The target is NusA, a probable transcription termination protein from the archaeon Halococcus morrhuae. The site is a mostly helical surface, edged by loops, where charged side chains lie among hydrophobic ones.

Target sequence: MRVTLSDTALRHIALFEDVTGASAVDCLVDDDRVCFLVATGEMSDAIGPDGTTVEQVEERLDKRVSLVENADTAELFVANALAPAVVHNVTISENASTVAYAEVDRADTGVAIGRDGETIETARRLAERQFDIDDIELA

The binder is an antibody Fv, starting from: VH: EVQLVQSGAEVKKPGSSVKVSCKASGYTFSRYNIGWVRQAPGQGLEWMGYIEPILGRTTYAQKFQGRVTITADESTTTAYMELSGLTSDDTAVYYCAREYRGSGFDYWGQGTTVTVSS VL: EIVLTQSPDFQSVTPKEKVTITCRASQHIGSYLHWYQQKPDQPPKLLIKYADYSISGVPSRFSGSGSGTDFTLTINGLEAEDAGTYYCQQNYETPYTFGPGTKVDIK

This is the structural model for those sequences.
Amino acid sequence: MRVTLSDTALRHIALFEDVTGASAVDCLVDDDRVCFLVATGEMSDAIGPDGTTVEQVEERLDKRVSLVENADTAELFVANALAPAVVHNVTISENASTVAYAEVDRADTGVAIGRDGETIETARRLAERQFDIDDIELA
Amino acid sequence: EVQLVQSGAEVKKPGSSVKVSCKASGYTFSRYNIGWVRQAPGQGLEWMGYIEPILGRTTYAQKFQGRVTITADESTTTAYMELSGLTSDDTAVYYCAREYRGSGFDYWGQGTTVTVSS
Amino acid sequence: EIVLTQSPDFQSVTPKEKVTITCRASQHIGSYLHWYQQKPDQPPKLLIKYADYSISGVPSRFSGSGSGTDFTLTINGLEAEDAGTYYCQQNYETPYTFGPGTKVDIK
């Protein structure tokens, strides 16, 4: 197993999978929110018609929920983690540390950062867990 | 068929310890947590703690912290609960039960009566 | 620690009537609430998981509802075999806790 999941994360994943029918490969748990890393190609199942399925997950967890689609490459993964921001390119630099440089559309810089930095911080945490990426920088 | 079979009834003196076994069969042992719940005569259910069999990680209710030890042996698919420093307040039926990732305790052992008397 | 309360403590019910049991949590627990039936001298049996998900092998007369702090177990058409004690249980956070139980007798 590439990442270690807490008992709380495993419990949330199980409920997520029961409600949505989609698979989650990772789960970040915070005090007031949960982020699921959804298996590639299963985001529409997780979201449901007009977002009703993910809203049901939020109700059952009593927490806000965000979703990130998994990817097979680090570059696509970082772009997915910054969605819905438009990402034109991602370059991985492997010097003293591994840093992903995401070229985000100028109009979407705020979207990529998210409220209180939640989106970029979630992206950084998932990228470190899944790809050993030490940081994400917006270019 | 999923089964959880517990060891037989025990009579103990105050101050001693008891170790109850819970033999699991009919499922992949490591995929489920094993919890321990007791019930004093005429009373409700009281959760004591659980073990995650793969990690060996245990979580105990604070009331029992320091007196209870829950263990699991995957090679024999058996979980154990040991309670030390017994008093008459520990007289109860002790149940083991399995749980898949927060979905509730879906299978229970038959219970083990522990009687603490001088 | 999350305290669960149940109402009523006891019901004596005529067969085929509807039974309603409520459980209230001391804080929001989402849908992390499960219902058990315990018949005399038997271990508890899981009836409903996650507040309202049915369990294979449990009669359809048993249903659950609620989320957050207020939960209900309904037995629609009580049968003689349903006599026993019913417990709610939360596993939203440790320590896991049970409600005090609701005893249901056949009148």

Numbering runs sequentially along each chain and follows no antibody scheme. All structures and binding outcomes here are computer predictions, with nothing measured at the bench. Each trial is made from, and compared with, the best design so far, called the parent.

## Trial 1: light 93

If we introduce asparagine in place of light Glu93, what we see is steady predicted binding. This CDR-L3 glutamate only grazes target Arg11, and asparagine makes no lasting contact, so the charge appears to contribute little. The parent stays.

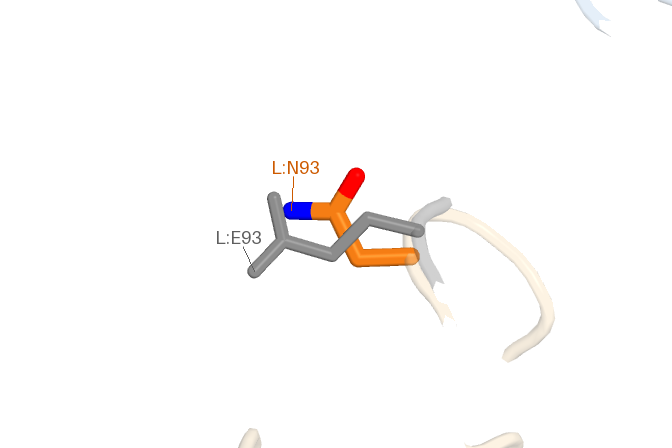
Asparagine (orange) in place of light Glu93 (gray), with no target residues, blue in other close-ups, near enough to draw. Only one of the repeated predictions is pictured each time, with dashes for its possible hydrogen bonds; the text counts only contacts that most of the models share.

## Trial 2: heavy 102

In the variant with tyrosine in place of heavy Gly102, the binder's modelled hold on the target is far weaker. The CDR-H3 glycine sits just within reach of target Arg11. The variant has no reliable pose to inspect, but a large ring may not fit here, or the loop may need glycine's flexibility. The change is dropped.

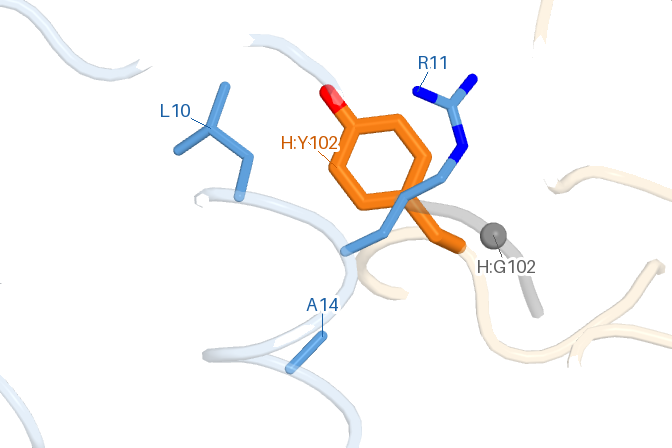
Tyrosine in place of heavy Gly102, with target Leu10, Arg11 and Ala14.

## Trial 3: light 28

Introduced into CDR-L1, lysine in place of light His28 gives a predicted affinity that is essentially conserved. Both side chains only brush target Asp62, so the added positive charge forms no salt bridge. Heavy Arg57 gains a hydrogen bond to the backbone of target Leu5, without evident benefit. The parent stays.

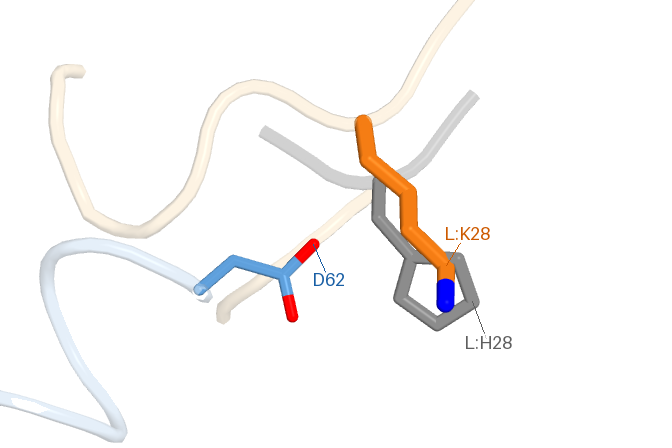
Lysine in place of light His28, with target Asp62.

## Trial 4: light 28 again

The consequence of arginine in place of light His28 is strengthened binding in the model. Where histidine hardly reaches target Asp62, arginine rests against it and forms a salt bridge. The bond from heavy Arg57 to target Leu5 appears too, but it also comes with lysine. The likelier explanation is that arginine's longer reach and broad guanidinium group engage the carboxylate better. This becomes the parent.

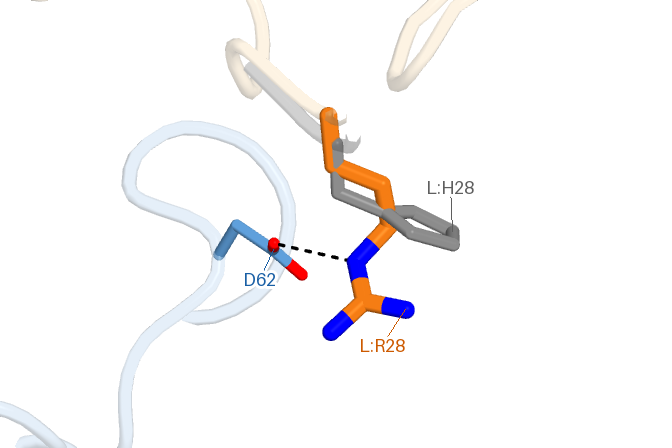
Arginine in place of light His28, with target Asp62.

## Trial 5: light 49

Tyrosine in place of light Lys49 leaves computed affinity about as it is. This framework lysine forms a salt bridge with target Asp18, which tyrosine merely skims. Elsewhere, heavy Glu99 gains a salt bridge with target Arg11, while heavy Arg57 and light Tyr92 lose hydrogen bonds. The gains and losses may cancel, and lysine is kept.

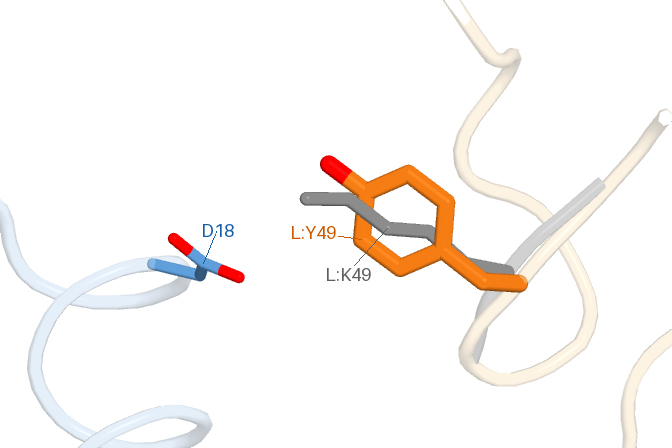
Tyrosine in place of light Lys49, with target Asp18.

## Trial 6: light 91

With serine in place of light Asn91, engagement with the target is predicted to intensify greatly. Either residue makes a backbone hydrogen bond to target Arg11, so the local contact does not explain the gain.

The differences lie elsewhere. Heavy Arg57 forms a salt bridge with target Asp7, heavy Tyr100 meets target Ala14, and light Tyr32 settles against target Arg11. Heavy Glu52 also no longer sits near the like charge of target Asp7. A smaller side chain in CDR-L3 perhaps lets both chains seat better. Serine is carried forward.

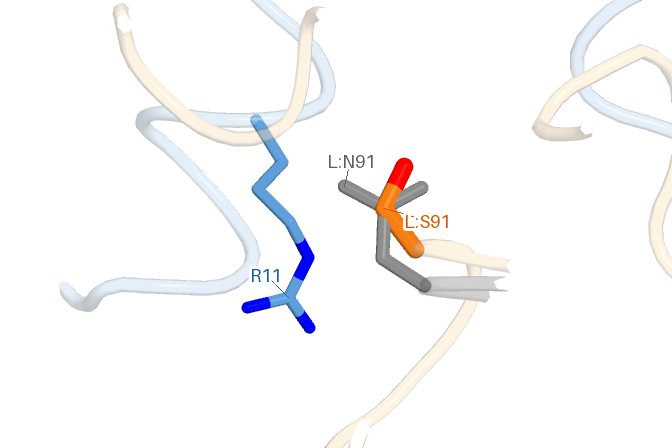
Serine in place of light Asn91, with target Arg11.

## Trial 7: light 32

If we introduce asparagine in place of light Tyr32, we see far looser predicted binding. This CDR-L1 tyrosine lies against target Arg11, His12, Leu15 and Leu61, hydrogen bonding to that histidine and the arginine's backbone. The variant cannot be placed with confidence. Asparagine is probably too small and polar to cover the same patch, and tyrosine stays.

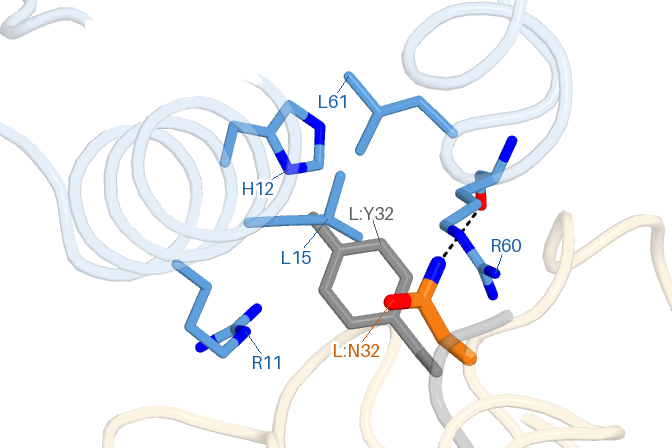
Asparagine in place of light Tyr32, with target Arg11, His12, Leu15, Arg60 and Leu61.

## Trial 8: heavy 59

In the variant with methionine in place of heavy Thr59, the binder's computed hold is about unchanged. The CDR-H2 threonine hydrogen bonds to target Asp7, whereas methionine has no side-chain donor and makes only glancing contact. Heavy Arg57 takes over from heavy Tyr50 in packing against that aspartate. The lost bond seems dispensable here, and the parent stays.

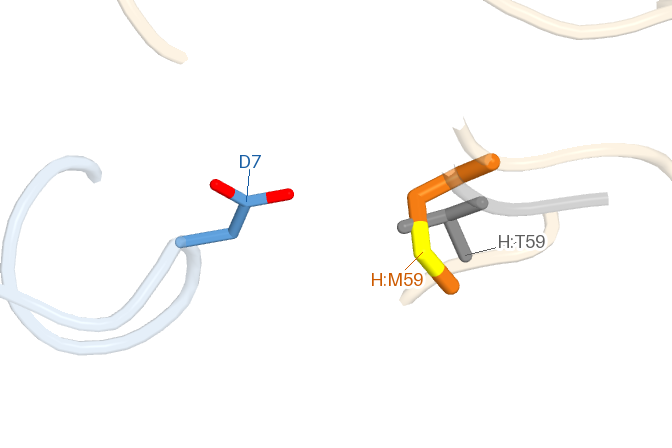
Methionine in place of heavy Thr59, with target Asp7.

## Trial 9: heavy 59 and 101

Introduced together, glutamine in place of heavy Thr59 and tyrosine in place of heavy Arg101 give a predicted affinity that is slightly improved. Glutamine keeps the hydrogen bond to target Asp7. In CDR-H3, arginine lies against target Leu10 and Ala14, while tyrosine keeps only the leucine.

An aromatic ring plausibly suits that hydrophobic neighbour, but neither change is tested alone, so neither gets the credit. Meanwhile, target Asp7 loses its packing with heavy Tyr50 and is again close to heavy Glu52. Both changes enter the parent.

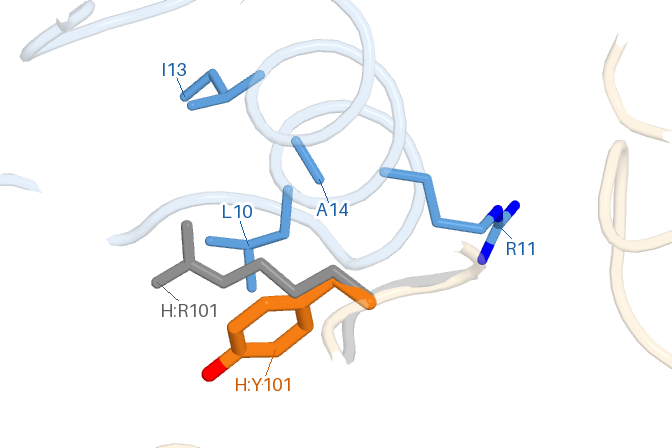
Tyrosine in place of heavy Arg101, with target Leu10, Arg11, Ile13 and Ala14.

## Trial 10: light 96

The consequence of glutamine in place of light Tyr96 is weakened binding in the model. The CDR-L3 ring rests on target Arg11, and glutamine finds no stable contact. Light Tyr32 also stops packing against that arginine, and heavy Arg57 and Gln59 lose their bonds to target Asp7. The ring may therefore help position both chains, and it is retained.

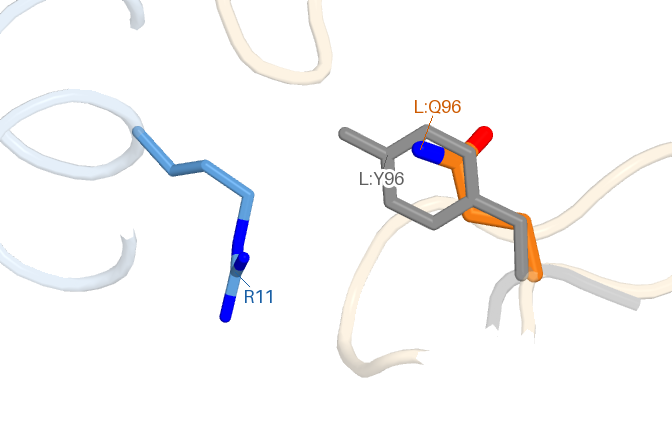
Glutamine in place of light Tyr96, with target Arg11.

## Trial 11: heavy 52

Leucine in place of heavy Glu52 leaves expected affinity much as it is. The CDR-H2 glutamate puts a negative charge near target Asp7. Leucine removes it and lightly touches target Leu10, while heavy Tyr50 packs against the aspartate again. Relieving the repulsion is apparently not enough, and the parent stays.

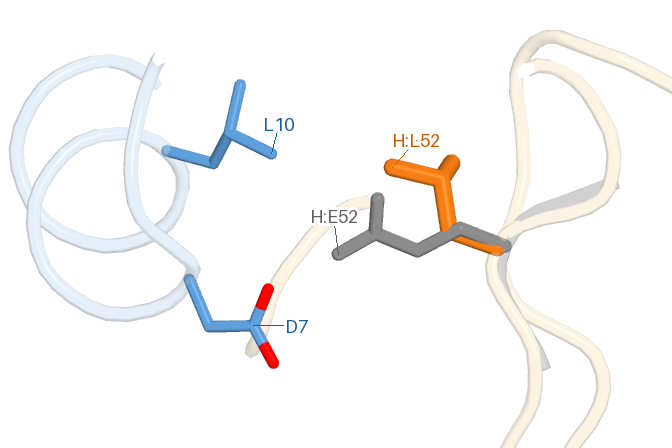
Leucine in place of heavy Glu52, with target Asp7 and Leu10.

## Trial 12: heavy 52 again

With isoleucine in place of heavy Glu52, predicted engagement intensifies slightly. Isoleucine also removes the like charge, and just reaches target Asp7 and Leu10. Heavy Tyr50 regains its packing and now hydrogen bonds to target Arg11 as well. Since leucine brings no gain, the small advantage may come from isoleucine's branching near the backbone and its effect on that tyrosine. This becomes the parent.

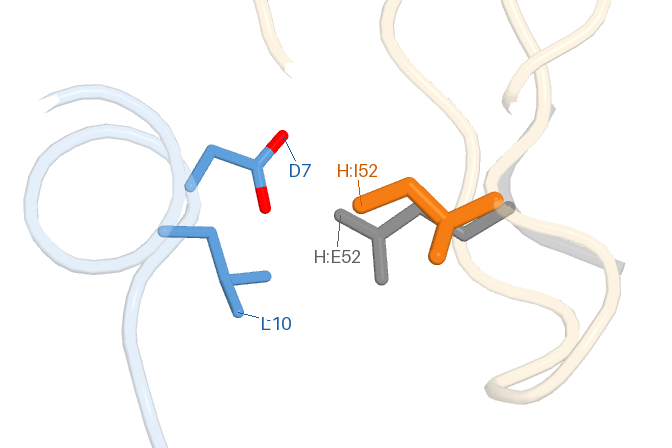
Isoleucine in place of heavy Glu52, with target Asp7 and Leu10.

## Trial 13: heavy 101

If we introduce phenylalanine in place of heavy Tyr101, we see steady computed binding. Both rings sit against target Leu10, which suggests that the hydroxyl adds little. The parent keeps tyrosine.

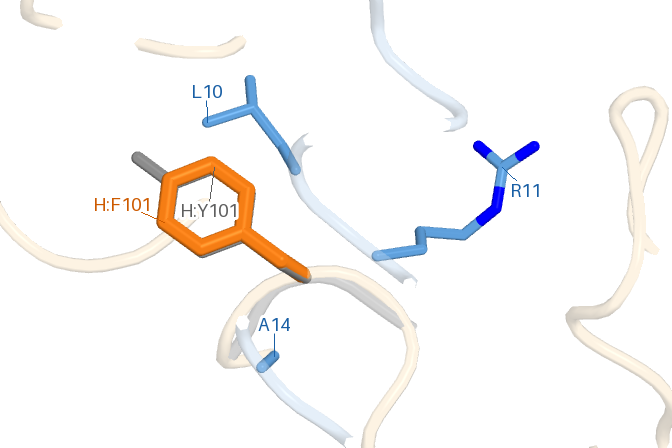
Phenylalanine in place of heavy Tyr101, with target Leu10, Arg11 and Ala14.

## Trial 14: heavy 101 and light 32

In the variant with leucine in place of heavy Tyr101 and glutamine in place of light Tyr32, the modelled hold is far weaker. Leucine keeps contact with target Leu10 and adds target Ala14. Glutamine still meets target Leu15 and bonds to the backbone of target Arg60, but gives up target Arg11, His12 and Leu61. CDR-H2 contacts also shift, with heavy Tyr50 letting go of target Asp7.

Given trial 7, losing light Tyr32 is the likelier cause, although this pair cannot separate the effects. Neither change is kept.

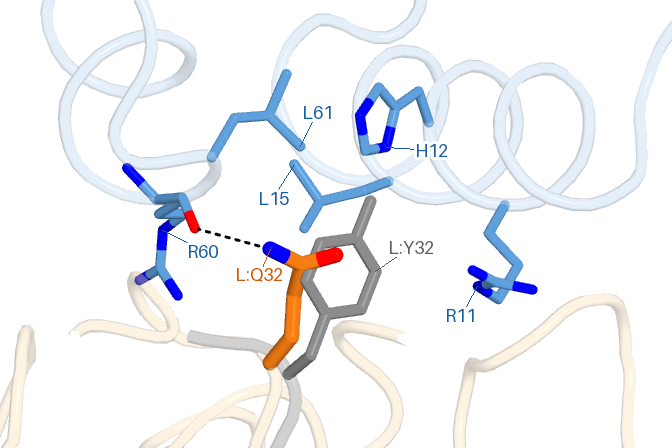
Glutamine in place of light Tyr32, with target Arg11, His12, Leu15, Arg60 and Leu61.

## What the target wants

The best design comes from trial 12 and is predicted to bind far better than the start. It carries light Arg28 and Ser91 with heavy Ile52, Gln59 and Tyr101.

Final sequence: VH: EVQLVQSGAEVKKPGSSVKVSCKASGYTFSRYNIGWVRQAPGQGLEWMGYIIPILGRTQYAQKFQGRVTITADESTTTAYMELSGLTSDDTAVYYCAREYYGSGFDYWGQGTTVTVSS VL: EIVLTQSPDFQSVTPKEKVTITCRASQRIGSYLHWYQQKPDQPPKLLIKYADYSISGVPSRFSGSGSGTDFTLTINGLEAEDAGTYYCQQSYETPYTFGPGTKVDIK

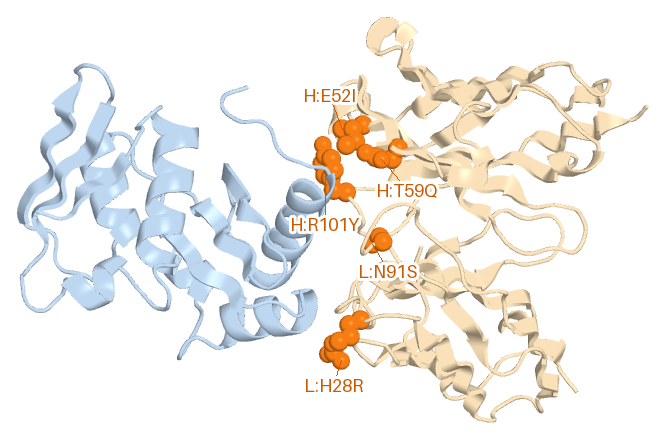
The final complex, with the target pale blue, the binder pale orange and side chains that differ from the start as orange spheres.

The predictions favor aromatic packing around target Arg11, supplied by light Tyr32 and Tyr96, with the former also covering target His12, Leu15 and Leu61. Nearby, they prefer the smaller serine to asparagine at light 91, the largest gain in the series. Opposite target Asp62, they favor arginine at light 28 over histidine or lysine. Light Ser31, Tyr50, Asp52 and Tyr53 engage target Arg60, though no trial tests them.

On the heavy chain, Tyr50, Arg57 and Gln59 offer hydrogen bond donors and positive charge to target Asp7, with isoleucine slightly preferred at heavy 52. Tyrosine and phenylalanine serve about equally at heavy 101, against target Leu10. Light 49 and 93 tolerate the changes tried.

The predictions argue against trading light Tyr32 or Tyr96 for a smaller amide side chain, and against putting a bulky ring in place of heavy Gly102.